# Binding the Hyaloperonospora arabidopsidis Crinkler effector protein N-terminal domain-containing protein

Target: MVQVTLLCAIVGLPRCVSAVKIDTNEVVGILKKAIKEDNAVDVRCDARKLRLFLAKKDGVWLRDDGDLDKLIQTEGFLDGMEEMHASWRLGKPSLFDSGLFLEEDVVHVLVVLPRTMASPLGESITVGGVTIPV

Starting binder: SPPVYVNFYMEEEEPVKARVVVVDENGEIRVDEYNVLVDPKRPGKSIPPLVRLAIDSKLLTKGKHWLVVINYEAKYYLIREFVVN

Here is the predicted structure of the unmutated complex.
């Protein structure tokens, strides 16, 4: 049972890197809950709707430096990055290299908030049991 | 009290004027505001700009809400669930 500190960056929110302490026996789904708890001001969705990615691009871990926010918003940046599935244990050997937690300023996890689907505007909108005239 | 911030991704890269409606879990309309400036301040291209919309917390109840953003010019709307603790 090994406790680690994961640096988690929310994509699209500048300077939104938080440190989450968690046991490596926990599953990614529990990490989602911990991320929401530590970022409650900005994460108001169900934790299960968060998408988590290993913050590793082309074999290189991202750093929490002055260029992080610009880098992760580059077109296609998330393409090919590994999504962490909720049932995986954080101790899964393919996720985090041994010794990674000894490195300074490494970002471990990218957090993507749920996408909102655009809908064509009609005469009314129904939401939460309420009909809103357009 | 500080505002409640709701973050959502939006396709526009420039500010738009939108109608903002918030419905609580009891079906009550808590906010219905026209001509709200919705300003996507992030320059990303492969991830749509993220909007951070501030809502007066005094207008909200505890529990689940739905944010509705209506863009009349572009003829679409978005719905975003959020929770107030």
């Amino acid at each position: 049972m090994v406790q680690v500190t994961l640096l988690c960056a929310i994509v699209g929110l500048p300077r939104c890197v938080s440190a989450v302490k968690i046991d490596t026996n926990e599953v990614v789904g529990i990490l989602k809950k911990a991320i929401k708890e530590d970022n409650a001001v900005d994460v108001r969705c169900d934790a299960r709707k968060l998408r988590l990615f290993l913050a590793k691009k082309d074999g290189v871990w991202l750093r929490d430096d002055g260029d992080l926010d610009k880098l992760i918003q580059t077109e296609g940046f998330l393409d090919g990055m590994e999504e962490m599935h909720a049932s995986w244990r954080l101790g899964k050997p393919s996720l985090f290299d041994s010794g990674l937690f000894l490195e300074e300023d490494v970002v471990h996890v990218l957090v993507v908030l749920p996408r909102t689907m655009a809908s064509p505007l009609g005469e009314s909108i129904t939401v939460g049991g309420v009909t809103i005239p357009v | 009290s500080p505002p409640v911030y709701v973050n959502f991704y939006m396709e526009e890269e420039e500010p738009v004027k939108a109608r903002v409606v918030v419905v609580d879990e009891n079906g009550e309309i808590r906010v219905d505001e026209y001509n709200v400036l919705v300003d996507p301040k992030r320059p990303g291209k492969s991830i749509p700009p993220l909007v951070r919309l501030a809502i007066d917390s005094k207008l909200l109840t505890k529990g689940k809400h739905w944010l509705v953003v209506i863009n009349y010019e572009a003829k679409y709307y978005l719905i975003r669930e959020f929770v107030v603790n």

All structures and binding effects here are computed from modelled interfaces, not measured.

## Strand and loop contacts

Problem: Binder Val23 and Phe82 rest against target Val130 and Arg44, respectively. Do V23G and F82L make the association less stable?

Solution: Yes, predicted stability falls, and no reliable pose emerges. Glycine may strip away hydrophobic contact and loosen the strand, but neither mutation is tested alone.

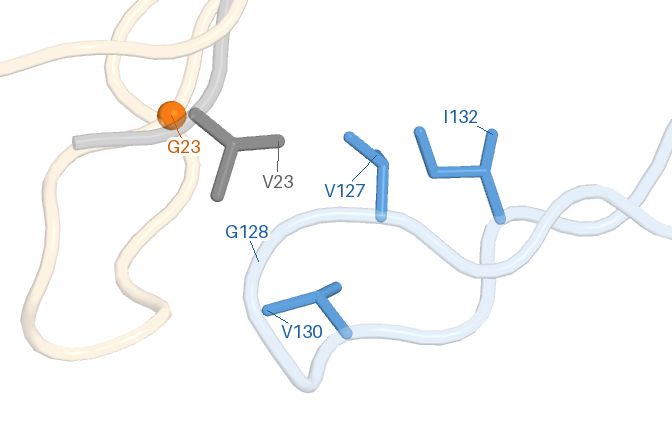
V23G on the earlier pose near target Val127, Gly128, Val130 and Ile132, with the old side chain gray, the new orange and the target blue. In every panel, a dashed line is a polar contact in that particular model; a bond that most other predictions lack is treated as absent in the text.

Problem: Binder Asn71 only grazes target Leu121. Estimate whether N71M improves, impairs or maintains binding.

Solution: It likely maintains it. Methionine stays just as peripheral, and although some contacts elsewhere lapse, the outcome hardly moves. The working design is unchanged.

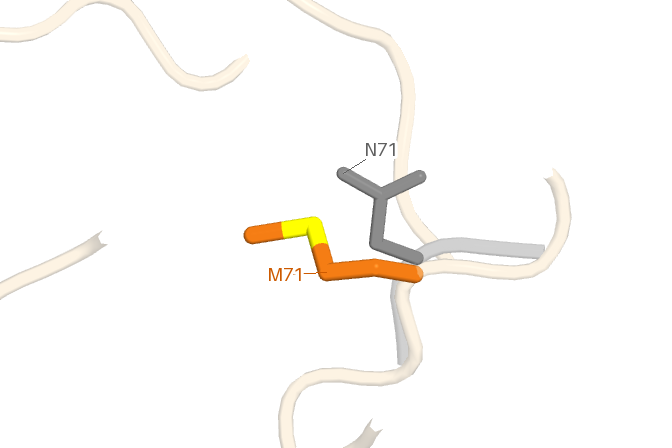
N71M, with no target residue close enough to draw.

Problem: Binder loop residue Arg42 lies against target Pro14. If we make R42Y, do we lose affinity?

Solution: No, we are predicted to gain it, and this mutant becomes the working design. Tyrosine keeps Pro14 and adds target Gln73, probably because a flat ring fits these surfaces better than a flexible, charged chain.

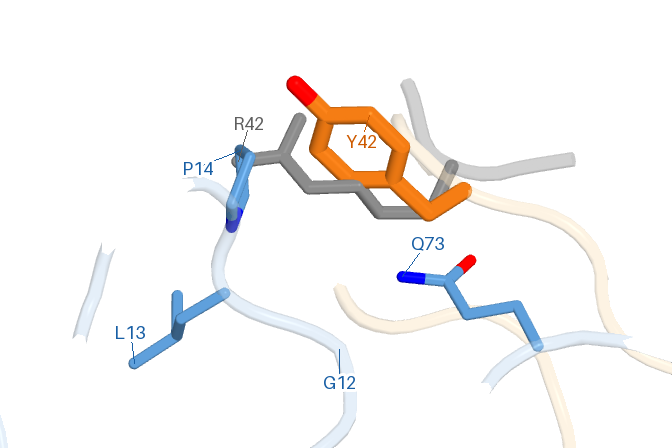
R42Y beside target Gly12, Leu13, Pro14 and Gln73.

## The binder's terminal strands

Problem: Binder Lys75 and Tyr77 form backbone hydrogen bonds with target Leu121 and Ser119. Tyr77 also covers the target's Ser119–Leu121 stretch and Ile125, while Phe82 meets Arg44. Tell me whether K75E, Y77F and F82H affect binding.

Solution: They seem to: predicted binding weakens sharply. All three positions keep their contacts, but binder Val4, Asn7 and Tyr9 lose some. The local contacts do not reveal the cause.

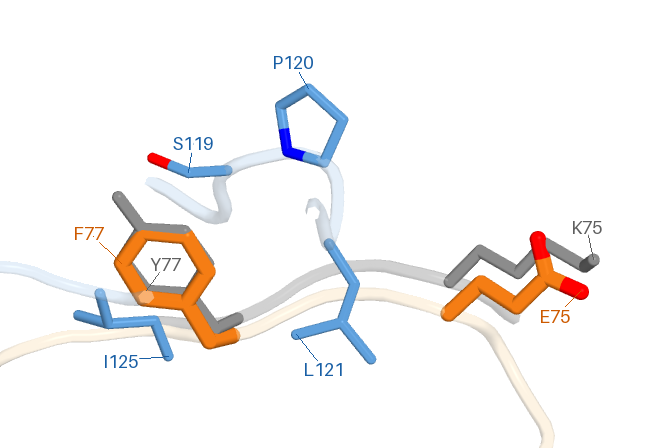
Y77F and K75E beside target Ser119, Pro120, Leu121 and Ile125.

Problem: Binder Val4 leans on target Arg44. Does the V4W mutant bind less or more avidly than the working design?

Solution: Less avidly, by prediction. Tryptophan still reaches Arg44, but binder Val83 loses a backbone hydrogen bond to it, suggesting that the bulky ring disturbs the neighboring strand.

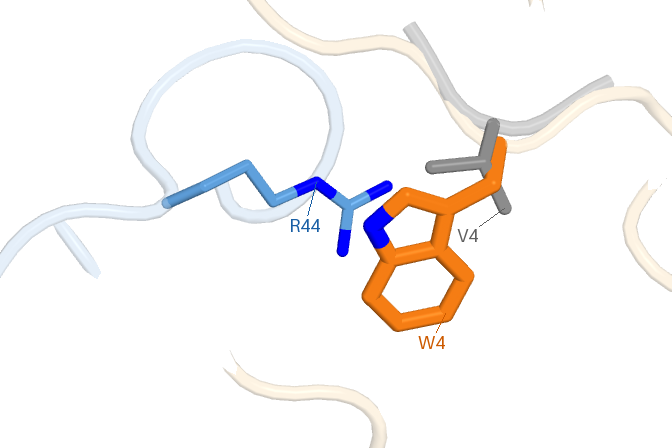
V4W beside target Arg44.

Problem: Binder Glu81 brushes target Arg44 and Lys49, and Val84 brushes Arg44. Do E81G and V84L destabilize the association?

Solution: Yes, modelled stability drops. Leucine remains marginal and glycine makes no lasting contact. Removing an acid near basic residues, or making the strand more flexible, could be responsible.

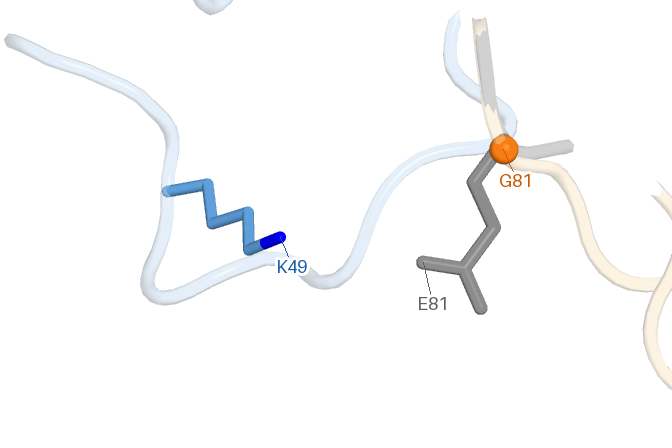
E81G near target Lys49.

Problem: Binder Phe8 skims target Thr116, and Trp66 lies on Val127 and Gly128. Estimate whether F8H and W66H improve, impair or maintain binding.

Solution: They likely impair it severely, leaving no dependable pose. Smaller, more polar histidines may weaken the hydrophobic interface or the binder's own fold.

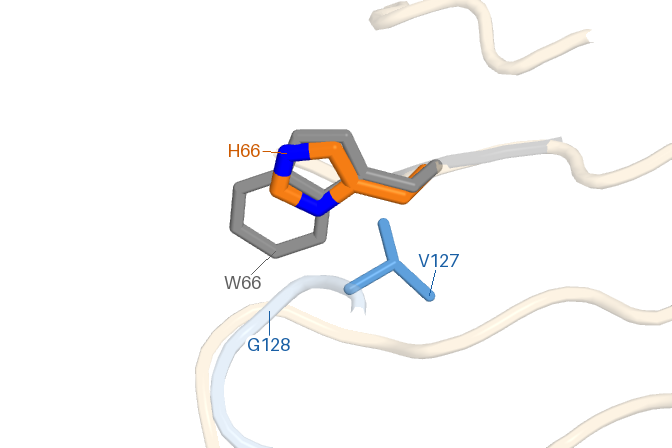
W66H on the earlier pose, beside target Val127 and Gly128.

Problem: Binder Asn7 touches target Leu13 and hydrogen-bonds to both the backbone and side chain of Asp42. If we make N7K, do we lose affinity?

Solution: Yes, predicted affinity plummets. Lysine finds no stable partner, the pose shifts, and binder Val4, Tyr5 and Tyr9 lose contacts. Asparagine's short amide apparently supplies a hydrogen-bond geometry that positive charge cannot replace.

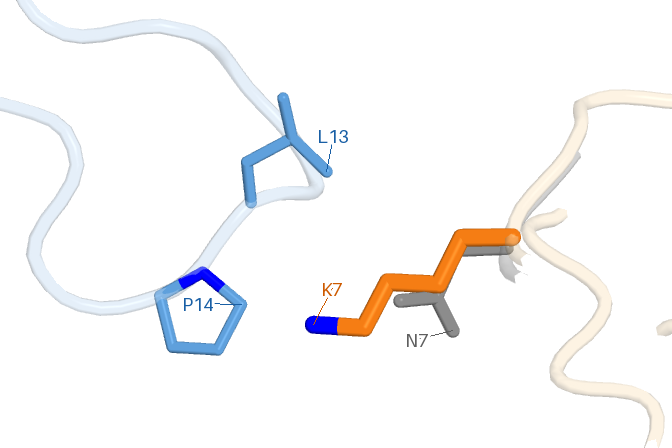
N7K near target Leu13 and Pro14, with the old binder laid onto the new pose.

Problem: Binder Arg80 touches target Pro114 and hydrogen-bonds to Thr116, Glu81 skirts Arg44 and Lys49, and Phe82 rests on Arg44. Tell me whether R80M, E81L and F82W affect binding.

Solution: They seem to: computed binding is far weaker, with no trustworthy pose. A hydrophobic run may suit this partly charged surface poorly, though the mutations cannot be separated.

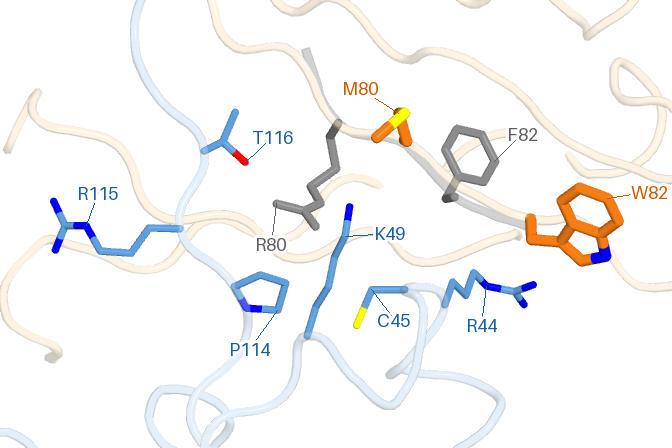
R80M and F82W on the earlier pose, near target Arg44, Cys45, Lys49 and Pro114–Thr116.

## The loop facing target Gln73 and the surrounding strands

Problem: Binder Lys45 touches target Glu75, Ile47 nestles against Val11, Leu78 and Val112, and Phe82 meets Arg44. Does the K45L, I47L, F82M mutant bind less or more avidly than the working design?

Solution: About equally avidly, by prediction, so it is not adopted. Leu47 keeps the same hydrophobic partners. Leu45 makes a backbone hydrogen bond to target Gln73, perhaps offsetting Met82's fainter contact with Arg44.

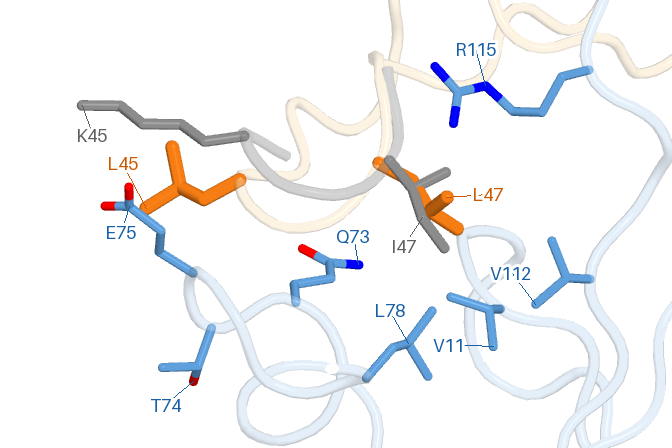
I47L and K45L among target Val11, Gln73–Glu75, Leu78, Val112 and Arg115.

Problem: Binder Ser46 touches target Glu75 and hydrogen-bonds to the Gly76 backbone. Asn71 grazes Leu121, and Glu81 grazes Arg44 and Lys49. Do S46E, N71L and E81W destabilize the association?

Solution: Yes, greatly, in the prediction. Leu71 stays peripheral and Trp81 settles on Arg44, but binder Val4, Tyr5 and Asn7 lose contacts. Glu46 lands near target Asp79, so charge repulsion may contribute.

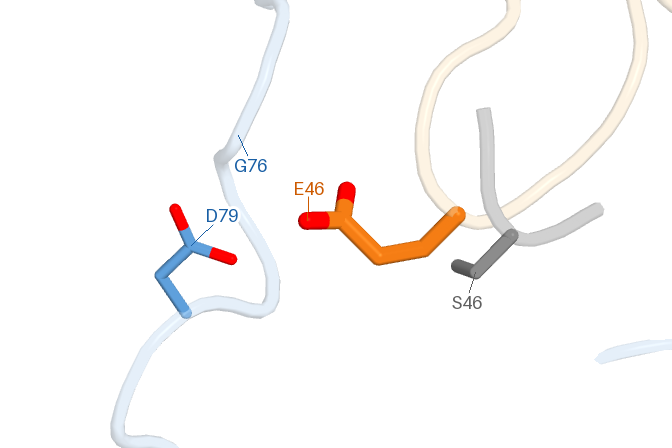
S46E near target Gly76 and Asp79, with the old binder laid onto the new pose.

Problem: Binder Tyr42 lies against target Pro14 and Gln73, while Ala18 and Val51 have no regular target partners. Estimate whether A18L, Y42R and V51A improve, impair or maintain binding.

Solution: They likely impair it. Positions 18 and 51 stay out of contact, and Arg42 only skims the target's Gln73–Glu75 stretch. This fits the earlier preference for tyrosine, though effects on the fold are possible.

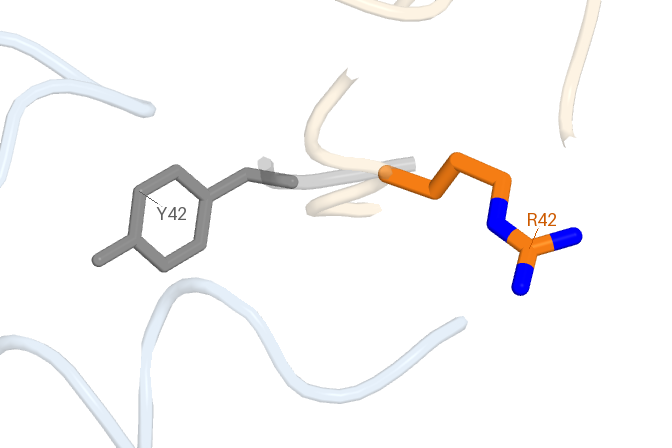
Y42R, with the old binder laid onto the new pose and no target residue close enough to draw.

Problem: Binder Tyr9 hydrogen-bonds to the backbones of target Val11 and Leu113 and covers Leu113–Arg115. Pro43 brushes Gln73, and Tyr72 touches Leu121 and Val134. If we make Y9V, P43H and Y72M, do we lose affinity?

Solution: Yes, predicted affinity falls. His43 stays marginal and Met72 loses Leu121. Val9 keeps Arg115 and gains a backbone bond to target Thr116, but loses both of tyrosine's hydrogen bonds, a plausible cost.

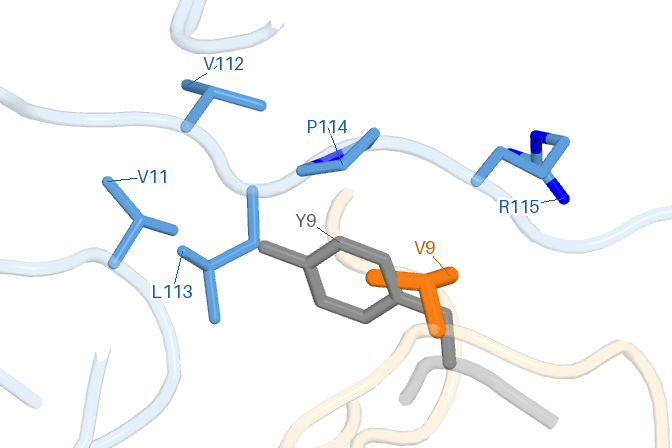
Y9V beside target Val11 and Val112–Arg115.

Problem: Binder Tyr76 rests on target Ala118, and Glu81 hardly reaches Arg44 and Lys49. Tell me whether Y76H and E81D affect binding.

Solution: They seem to: predicted binding improves, and both enter the working design. His76 keeps Ala118, while Asp81 forms a salt bridge with Lys49. The shorter acid may place its charge better, although neither mutation is isolated.

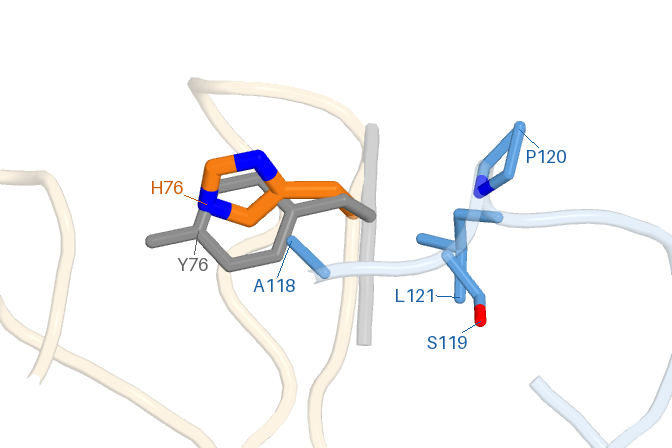
Y76H beside target Ala118–Leu121.

Problem: Binder Lys45 touches target Glu75 and shares a backbone hydrogen bond with Gln73. Lys75 bonds likewise with Leu121, and Ile79 meets Val127. Does the K45R, K75I, I79Y mutant bind less or more avidly than the working design?

Solution: Less avidly, by prediction. Ile75 and Tyr79 keep their partners, but Arg45 merely grazes Gln73, and binder Arg80 loses its bond to target Thr116. These losses may contribute.

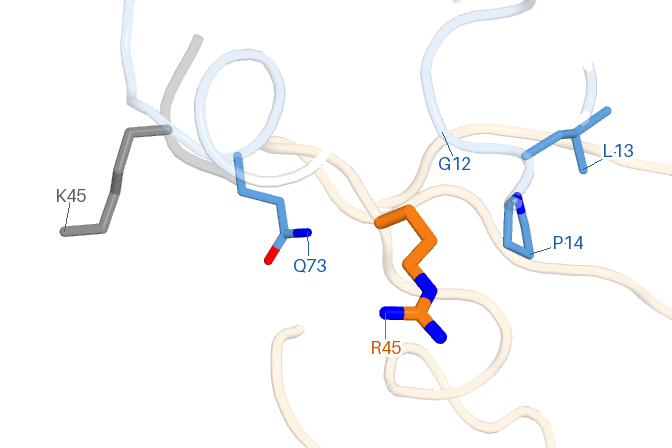
K45R near target Gly12–Pro14 and Gln73, with the old binder laid onto the new pose.

Problem: Binder Ile47 touches target Val11, and Pro48 touches Arg115. Arg80 contacts Pro114 and Thr116 but sits near the like-charged Lys49. Do I47S, P48Y and R80Q destabilize the association?

Solution: No, predicted stability rises, and all three join the working design. Ser47's backbone hydrogen-bonds to Gln73 and Arg115, while Tyr48 nestles among target Val11, Gln73, Leu78 and Val112. Gln80 makes little contact but carries no charge. Better loop packing and reduced repulsion may both help.

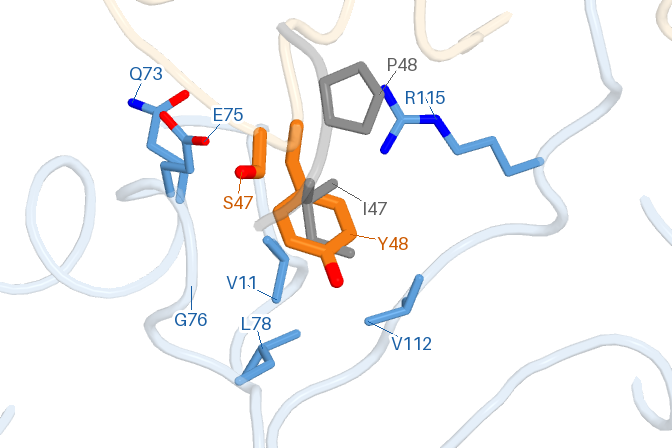
I47S and P48Y among target Val11, Gln73, Glu75, Gly76, Leu78, Val112 and Arg115.

## The whole interface

The best design carries R42Y, I47S, P48Y, Y76H, R80Q and E81D. It has a confidently modelled interface and is predicted to bind far better than the start.

Final binder: SPPVYVNFYMEEEEPVKARVVVVDENGEIRVDEYNVLVDPKYPGKSSYPLVRLAIDSKLLTKGKHWLVVINYEAKHYLIQDFVVN

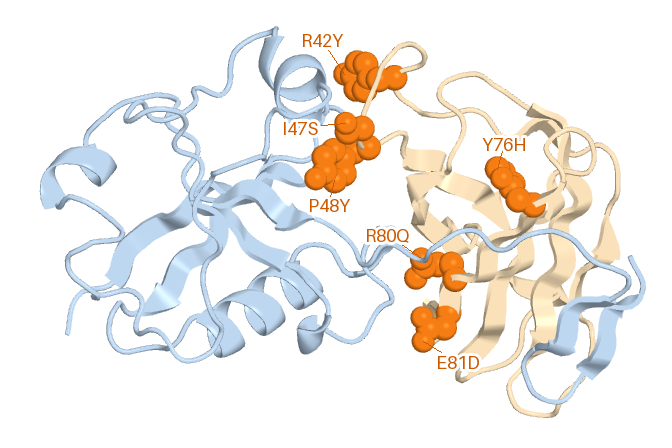
The final complex, with the target pale blue, the binder pale orange and the changed side chains as orange spheres.

The predictions favor keeping binder Asn7's amide at target Asp42, alongside Arg52's salt bridge, and Tyr9's hydrogen bonds to the target backbone. Binder Tyr5 and Val83 hold target Arg44 through backbone bonds. Hydrophobic and aromatic side chains at binder positions 21, 23, 66, 68, 70, 72, 77 and 79 cover the target's tail from Leu121 to Val134.

They also favor tyrosine at binder position 42 against target Pro14 and Gln73. With less certainty about individual effects, they support serine at 47, an aromatic ring at 48 against target Val11, Leu78 and Val112, and a neutral residue at 80 with a short acid at 81 near target Lys49.

They argue against lysine at binder position 7 and tryptophan at 4. Combined mutations also suggest avoiding an acid at 46, glycine or hydrophobic residues at 81, and smaller side chains at 9, 23 and 66.